# Fitting a minibinder to a bacterial DUF2513 protein

The surface covered by this binder lies mostly near the C-terminus of a bacterial DUF2513 domain-containing protein, where helices and a connecting loop present hydrophobic side chains among charged and polar ones. The 70-residue minibinder meets it with its first and third helices.

Target sequence: MKRNMELVRELLLLIESNNDRRELDIPDDWDREFVAYHLKILDQAGFIKNNTKWADNKPMWMFASITWEGHEFLDSIRNDDVWSKTKAGIKQKGLEIGNVPIEVLKEYAKLQMKNLFGLE

Starting binder: GSSSPESSSRFMDLLLDVMAAFQRDGGRLTPEVRRQFAEALAAMEEQGPSETMRRVALRLLRSILRRARQ

In silico complex, binder last:
């Protein structure tokens, strides 16, 4: 499966707003195995603690909590204008955003934020 | 030059250019990739000591070296 950075951003927003004792309210039109894959890689990146429960080889109950590092990453990309500019700059170079190392993406997004809002 | 937002943006653009050349050249360390790598390193030295930017550059370059096929 291939990383989808739009889904990463949406999942972090969903997890941040959720009580970690309550199952994530995953939209019905999202593929649950694709979501489970993203929860796994977000956990591996240290952005969430994934506690998804499996039954019959399916991700039956999806639980996760966001970490401090996950909050900081989300803060760099949560603004819609910043996210749009970040995606556009990466696309203009012919890169797949999912192939950009996460720390590079975070710092690139922070520069777009500074440029957009006139900071520094 | 100094640690201005324009200098940081130029440096990040050079780092992304290295990655783009690497992808375009099939994950190989071709002369063009090496040239852009050298340009990014020179820009990092000119920008001065930003530990955050040095860490980002090293992470990107290590990622390229890990993925390189020869």
């Amino acid at each position: 499966m291939k990383r989808n950075m739009e889904l990463v951003r949406e999942l972090l927003l969903l997890i941040e707003s959720n009580n970690d004792r309550r199952e994530l309210d995953i939209p019905d039109d999202w593929d649950r195995e694709f979501v489970a894959y993203h929860l796994k890689i977000l956990d591996q990146a240290g952005f969430i603690k994934n506690n998804t429960k499996w039954a019959d080889n399916k991700p039956m109950w999806m639980f996760a909590s966001i970490t401090w590092e996950g909050h900081e990453f989300l803060d760099s990309i949560r603004n819609d204008d910043v996210w749009s500019k970040t995606k556009a700059g990466i696309k203009q170079k012919g890169l797949e955003i999912g192939n950009v190392p996460i720390e590079v993406l975070k710092e690139y997004a922070k520069l777009q934020m500074k440029n957009l809002f006139g900071l520094e | 030059g100094s640690s201005s937002p324009e200098s940081s943006s130029r440096f990040m653009d050079l780092l992304l250019d290295v990655m783009a050349a690497f992808q375009r050249d099939g994950g190989r360390l071709t002369p063009e990739v090496r040239r852009q790598f050298a340009e990014a390193l020179a820009a990092m030295e000119e920008q001065g000591p930003s530990e955050t930017m040095r860490r980002v550059a090293l992470r990107l370059l290590r990622s390229i070296l890990r993925r390189a096929r020869q």

All structures and binding outcomes here are computational estimates, and none has been measured. Each mutant is built on the working design, the best so far, and compared with it. Arg3 and residues numbered 90 or above belong to the target; all others named are the binder's.

## L16V and Q23A

Problem: What follows from shortening these helix 1 side chains?

Solution: Predicted affinity decreases, and both substitutions are dropped. Leu16 rests against the target's Lys93, Leu95 and Tyr108, while Gln23 touches Leu95 and hydrogen-bonds to the Gly94 backbone. The mutant cannot be placed reliably, so its contacts are unknown.

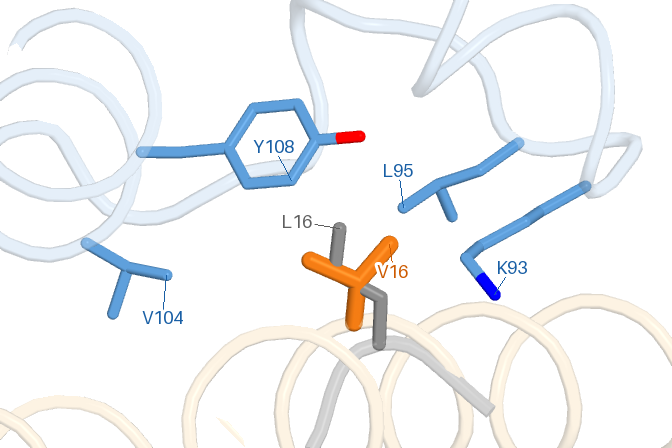
L16V near Lys93, Leu95 and Tyr108, with the old side chain gray, the new one orange and target residues blue. The close-ups each come from a single predicted structure, whose polar contacts are dashed; a bond that most other predictions lack is treated as absent in the text.

## L16F

Problem: How does an aromatic ring fare at position 16?

Solution: Predicted affinity is about the same, so leucine stays. Phe16 keeps leucine's partners and adds Ile90 and Val104, while Ala20 loses touch with Leu95. The gain and loss may cancel.

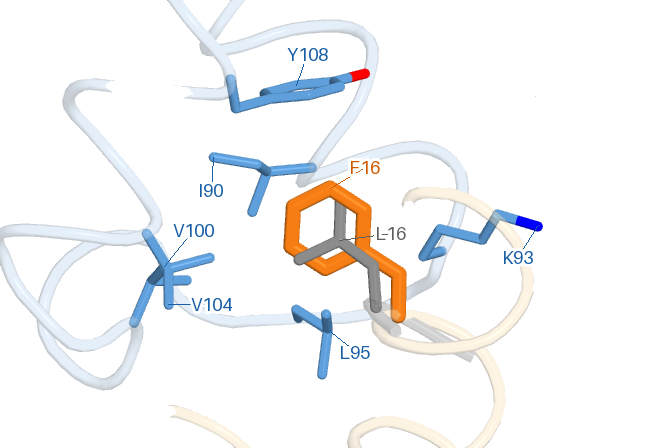
L16F among target residues Ile90, Leu95, Val104 and Tyr108.

## P5L

Problem: What if leucine replaces the proline early in helix 1?

Solution: Predicted affinity increases, and P5L enters the working design. Pro5 lies against the target's Glu120, whereas Leu5 meets Lys114 and Asn115. Leucine's longer reach and greater helix preference may both help.

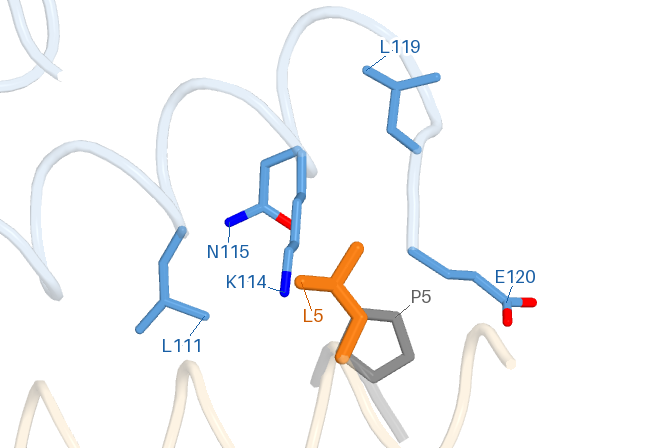
P5L beside target residues Lys114, Asn115 and Glu120.

## L16Y and V56G

Problem: What comes of tyrosine at 16 with glycine in helix 3?

Solution: Predicted affinity decreases sharply, and neither is kept. No dependable binding arrangement emerges. Glycine removes the side chain that covers the target's Val104 and tends to loosen helices, while tyrosine brings a hydroxyl to a largely nonpolar site. Either could be responsible.

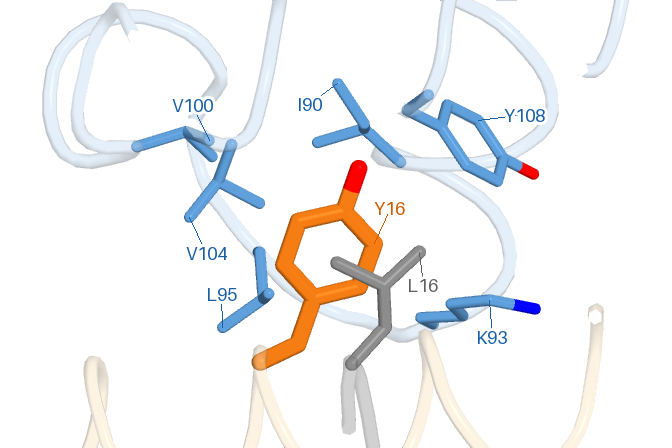
L16Y with target residues Lys93, Leu95 and Tyr108.

## M19N and R59N

Problem: How does the binder respond to asparagine in both contacting helices?

Solution: A large decrease in predicted affinity rules the pair out. Met19 spans the target's Leu95, Val100 and Pro101, but Asn19 reaches only Leu95. Arg59's salt bridge to Glu103 becomes a hydrogen bond, and Gln23 releases Gly94. Poorer hydrophobic coverage is a plausible cause, though the substitutions are not separated.

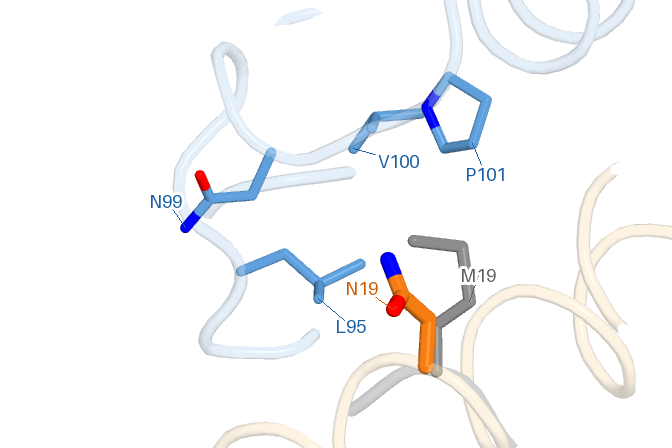
M19N beside target residues Leu95, Val100 and Pro101.

## A20P

Problem: What does proline do at position 20?

Solution: Predicted affinity decreases steeply, so alanine remains. Ala20 sits against the target's Lys93 and Leu95, and the mutant's placement is uncertain. Proline lacks the backbone hydrogen used in helical bonding and probably distorts helix 1.

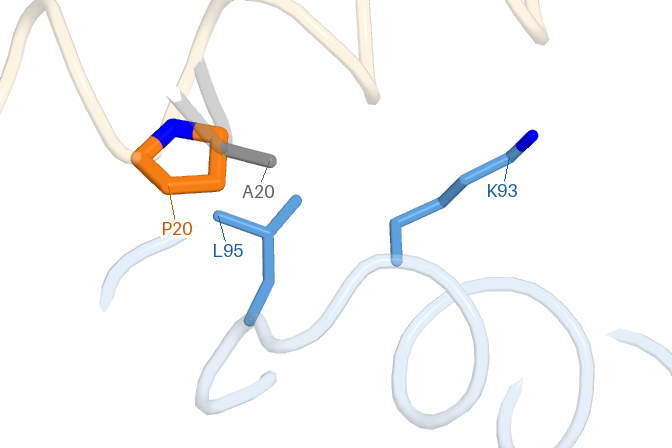
A20P next to target residues Lys93 and Leu95.

## S8D and R59I

Problem: Suppose position 8 gains a charge and position 59 loses one. What happens?

Solution: Predicted affinity increases greatly, and both are carried forward. Asp8, like serine, only grazes the target's Leu111. Ile59 trades the Glu103 salt bridge for packing against Pro101, Glu103 and Val104, and Arg67 regains a hydrogen bond to the Asn99 backbone. The contacts suggest that this patch suits a nonpolar side chain, but Asp8 may also contribute.

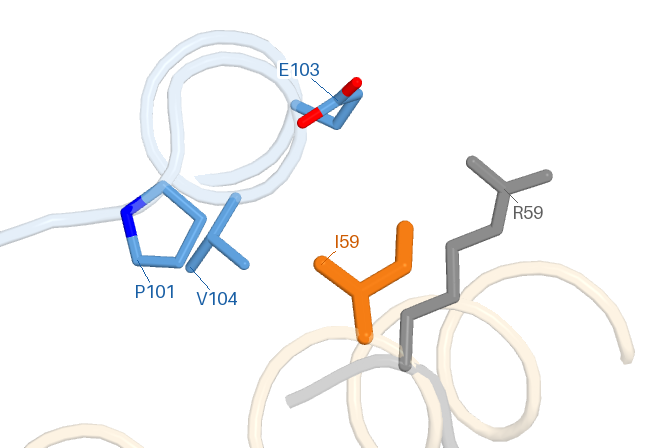
R59I with target residues Pro101, Glu103 and Val104.

## G1S and S9Q

Problem: What is the effect of serine at the N-terminus and glutamine at 9?

Solution: Predicted affinity holds roughly steady, and the working design stands. Unlike glycine, Ser1 forms a steady backbone hydrogen bond to the target's Glu120. Gln9 keeps serine's bond to Asn115 and adds Gln112. Such bonds may gain little over bonds to water.

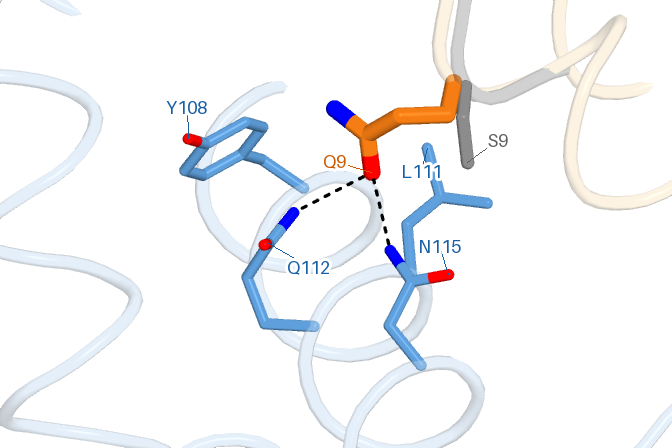
S9Q near target residues Gln112 and Asn115.

## A20F and Q23R

Problem: How do larger side chains fare facing the target's loop?

Solution: They decrease predicted affinity and are discarded. Position 20 shifts from Lys93 to Gly94. In the working design, Gln23 hydrogen-bonds to Asn99 and the backbones of Gly94 and Glu96, but Arg23 retains only the Gly94 bond. Met12 also leaves Val104. The combined bulk may disturb a close fit.

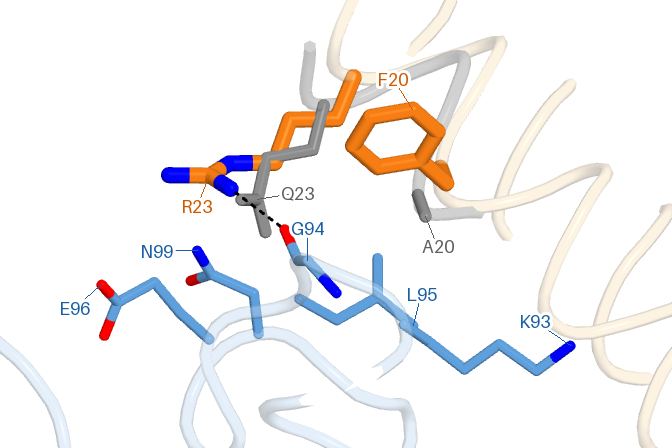
Q23R and A20F along target residues Lys93, Gly94, Glu96 and Asn99.

## S9D and A20R

Problem: What about adding opposite charges to helix 1?

Solution: Predicted affinity decreases, so neither stays. Asp9 preserves the hydrogen bond to the target's Asn115, Arg20 replaces alanine's packing on Lys93 with a bond to its backbone, and Leu5 slips off Asn115. The lost packing may outweigh the new bond.

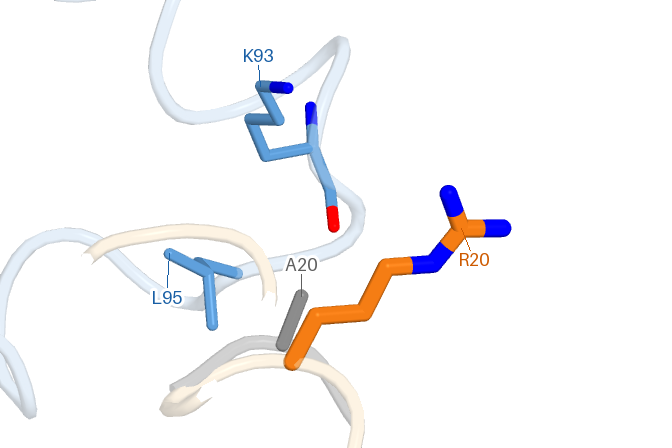
A20R beside target residues Lys93 and Leu95.

## S9Q and L41R

Problem: What happens when glutamine at 9 accompanies arginine in helix 2?

Solution: This pair increases predicted affinity and joins the working design. Gln9 again reaches the target's Gln112 as well as Asn115, while neither residue at 41 makes lasting target contact. The same glutamine bonds bring no clear gain alongside G1S, so contacts alone do not explain the result.

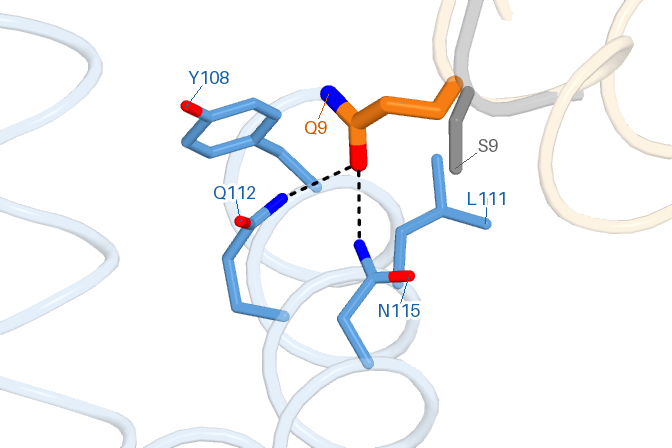
S9Q with target residues Tyr108, Gln112 and Asn115.

## M19F

Problem: How does phenylalanine compare with methionine at 19?

Solution: Predicted affinity decreases, and Met19 is retained. The ring keeps the target's Leu95 and Pro101 and adds Asn99, but Gln23 loses its bonds to the Gly94 and Glu96 backbones. A rigid ring may fit only at its neighbour's expense.

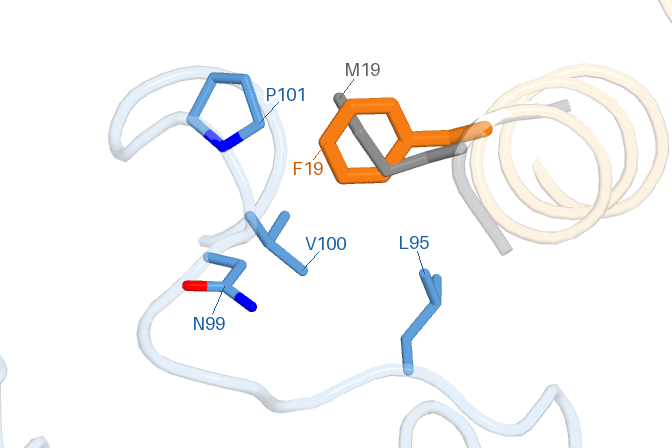
M19F against target residues Leu95, Asn99 and Pro101.

## T52Y

Problem: What does tyrosine bring to position 52 in helix 3?

Solution: It brings a large decrease in predicted affinity and is set aside. Tyr52 touches the target's Glu107, as threonine does, and adds a hydrogen bond to it. However, Arg55 loses its salt bridge to Glu107, Met53 leaves Leu111 and Ile59 leaves Val104. The ring may lever helix 3 away.

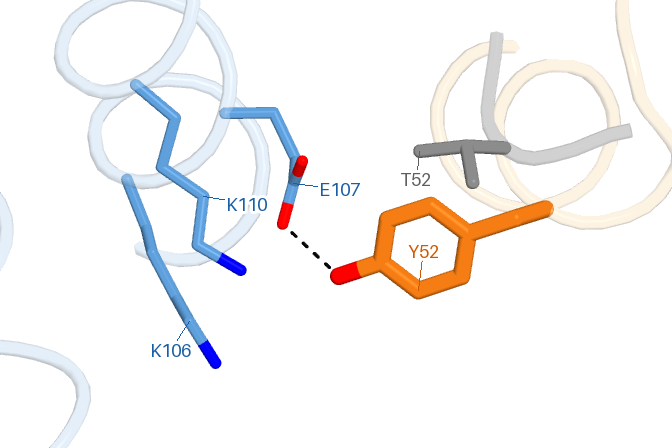
T52Y near target residues Lys106, Glu107 and Lys110.

## R67E

Problem: The binder's Arg67 lies near the target's Arg3. What does reversing its charge do?

Solution: Predicted affinity decreases, so arginine stays. Glu67 removes the like-charge pairing but finds no stable partner, giving up the bond to the Asn99 backbone. Gln23's bond to Gly94 and Asp13's salt bridge to Lys93 also disappear. These interactions seem to matter more than the repulsion.

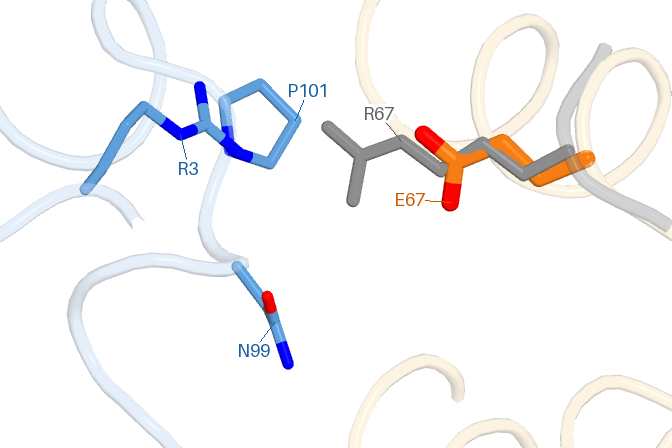
R67E with target residues Arg3, Asn99 and Pro101.

## M19Y and E39R

Problem: What results from tyrosine at 19 and a charge reversal in helix 2?

Solution: Predicted affinity is essentially unchanged, and the pair is not adopted. Tyr19 keeps the target's Pro101, leaves Leu95 and hydrogen-bonds to the Asn99 backbone, while Gln23 loses its bonds to Gly94 and Glu96. Position 39 has no consistent target contact before or after.

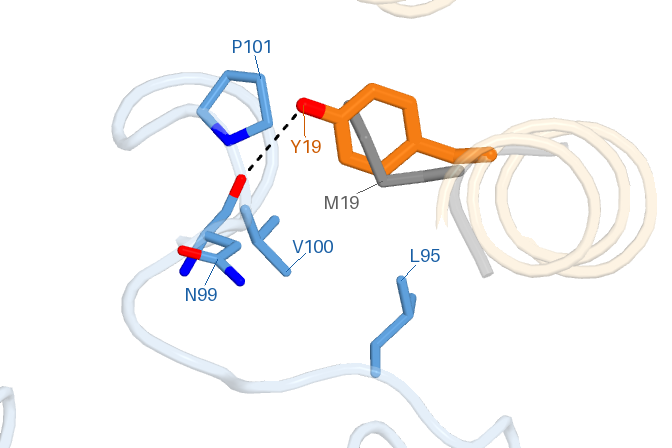
M19Y beside target residues Leu95, Asn99 and Pro101.

## D13A and M19Y

Problem: And if that tyrosine comes with alanine at 13?

Solution: The mutant shows decreased predicted affinity and is dropped. Ala13 only brushes the target's Lys93, forfeiting aspartate's salt bridge. Tyr19 keeps methionine's partners and bonds to Asn99, but Gln9 releases Gln112 and Gln23 releases Gly94. This mutant alone cannot apportion the cost.

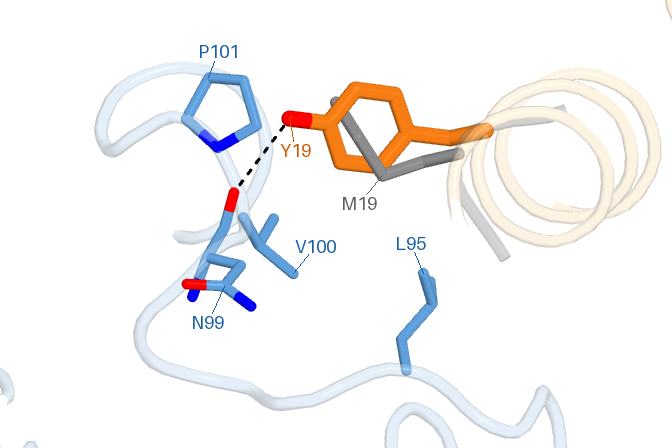
M19Y among target residues Leu95, Asn99, Val100 and Pro101.

## M19Y

Problem: What does the tyrosine do by itself?

Solution: Alone, it decreases predicted affinity, and methionine remains. Tyr19 touches the target's Leu95 and Pro101 and adds the Asn99 backbone bond, yet Gln23 loses its hold on Gly94 and Glu96, as with Phe19. By inference, E39R offsets this cost in a way the contacts do not explain, and D13A need not account for the preceding decrease.

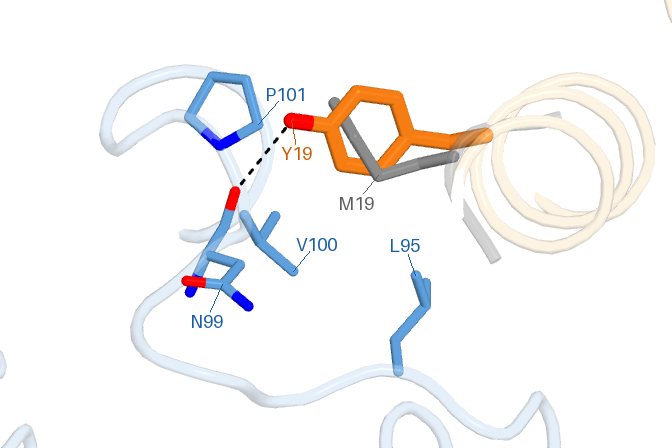
M19Y facing target residues Leu95, Asn99 and Pro101.

## What the target asks of a binder

The best design overall carries P5L, S8D, S9Q, L41R and R59I, and its predicted affinity is far above that of the start.

Final binder: GSSSLESDQRFMDLLLDVMAAFQRDGGRLTPEVRRQFAEARAAMEEQGPSETMRRVALILLRSILRRARQ

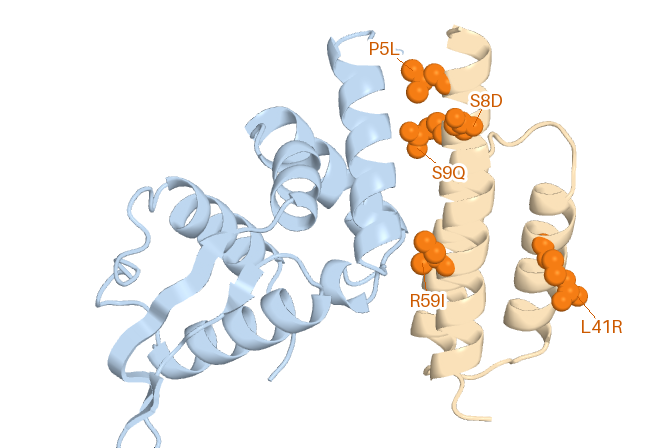
The final complex, with the target pale blue, the binder pale orange and side chains that differ from the start as orange spheres.

The predictions favor a hydrophobic face of moderately sized side chains. On helix 1, Met12, Leu16 and Met19 cover the target's Leu95, Pro101, Val104, Tyr108 and Leu111, and Leu5 extends the packing to Lys114 and Asn115. Position 16 tolerates phenylalanine, whereas flexible methionine is preferred at 19. On helix 3, Met53 meets Leu111, while Val56, Ile59 and Leu60 gather around Val104.

Around this face, the favored design has glutamines at 9 and 23 for hydrogen bonding, aspartates at 13 and 17 opposite the target's Lys93, Arg55 opposite Glu107, and Arg67 at the Asn99 backbone. The gains with Ile59 and Gln9 are seen only alongside Asp8 and Arg41, respectively.

The predictions disfavor proline at 20, tyrosine at 52 and glutamate at 67. Less directly, paired substitutions argue against enlarging Ala20 or trimming the hydrophobic side chains. Above all, they caution against gaining a new contact at the cost of its neighbours, particularly Gln23's bonds to the target's loop.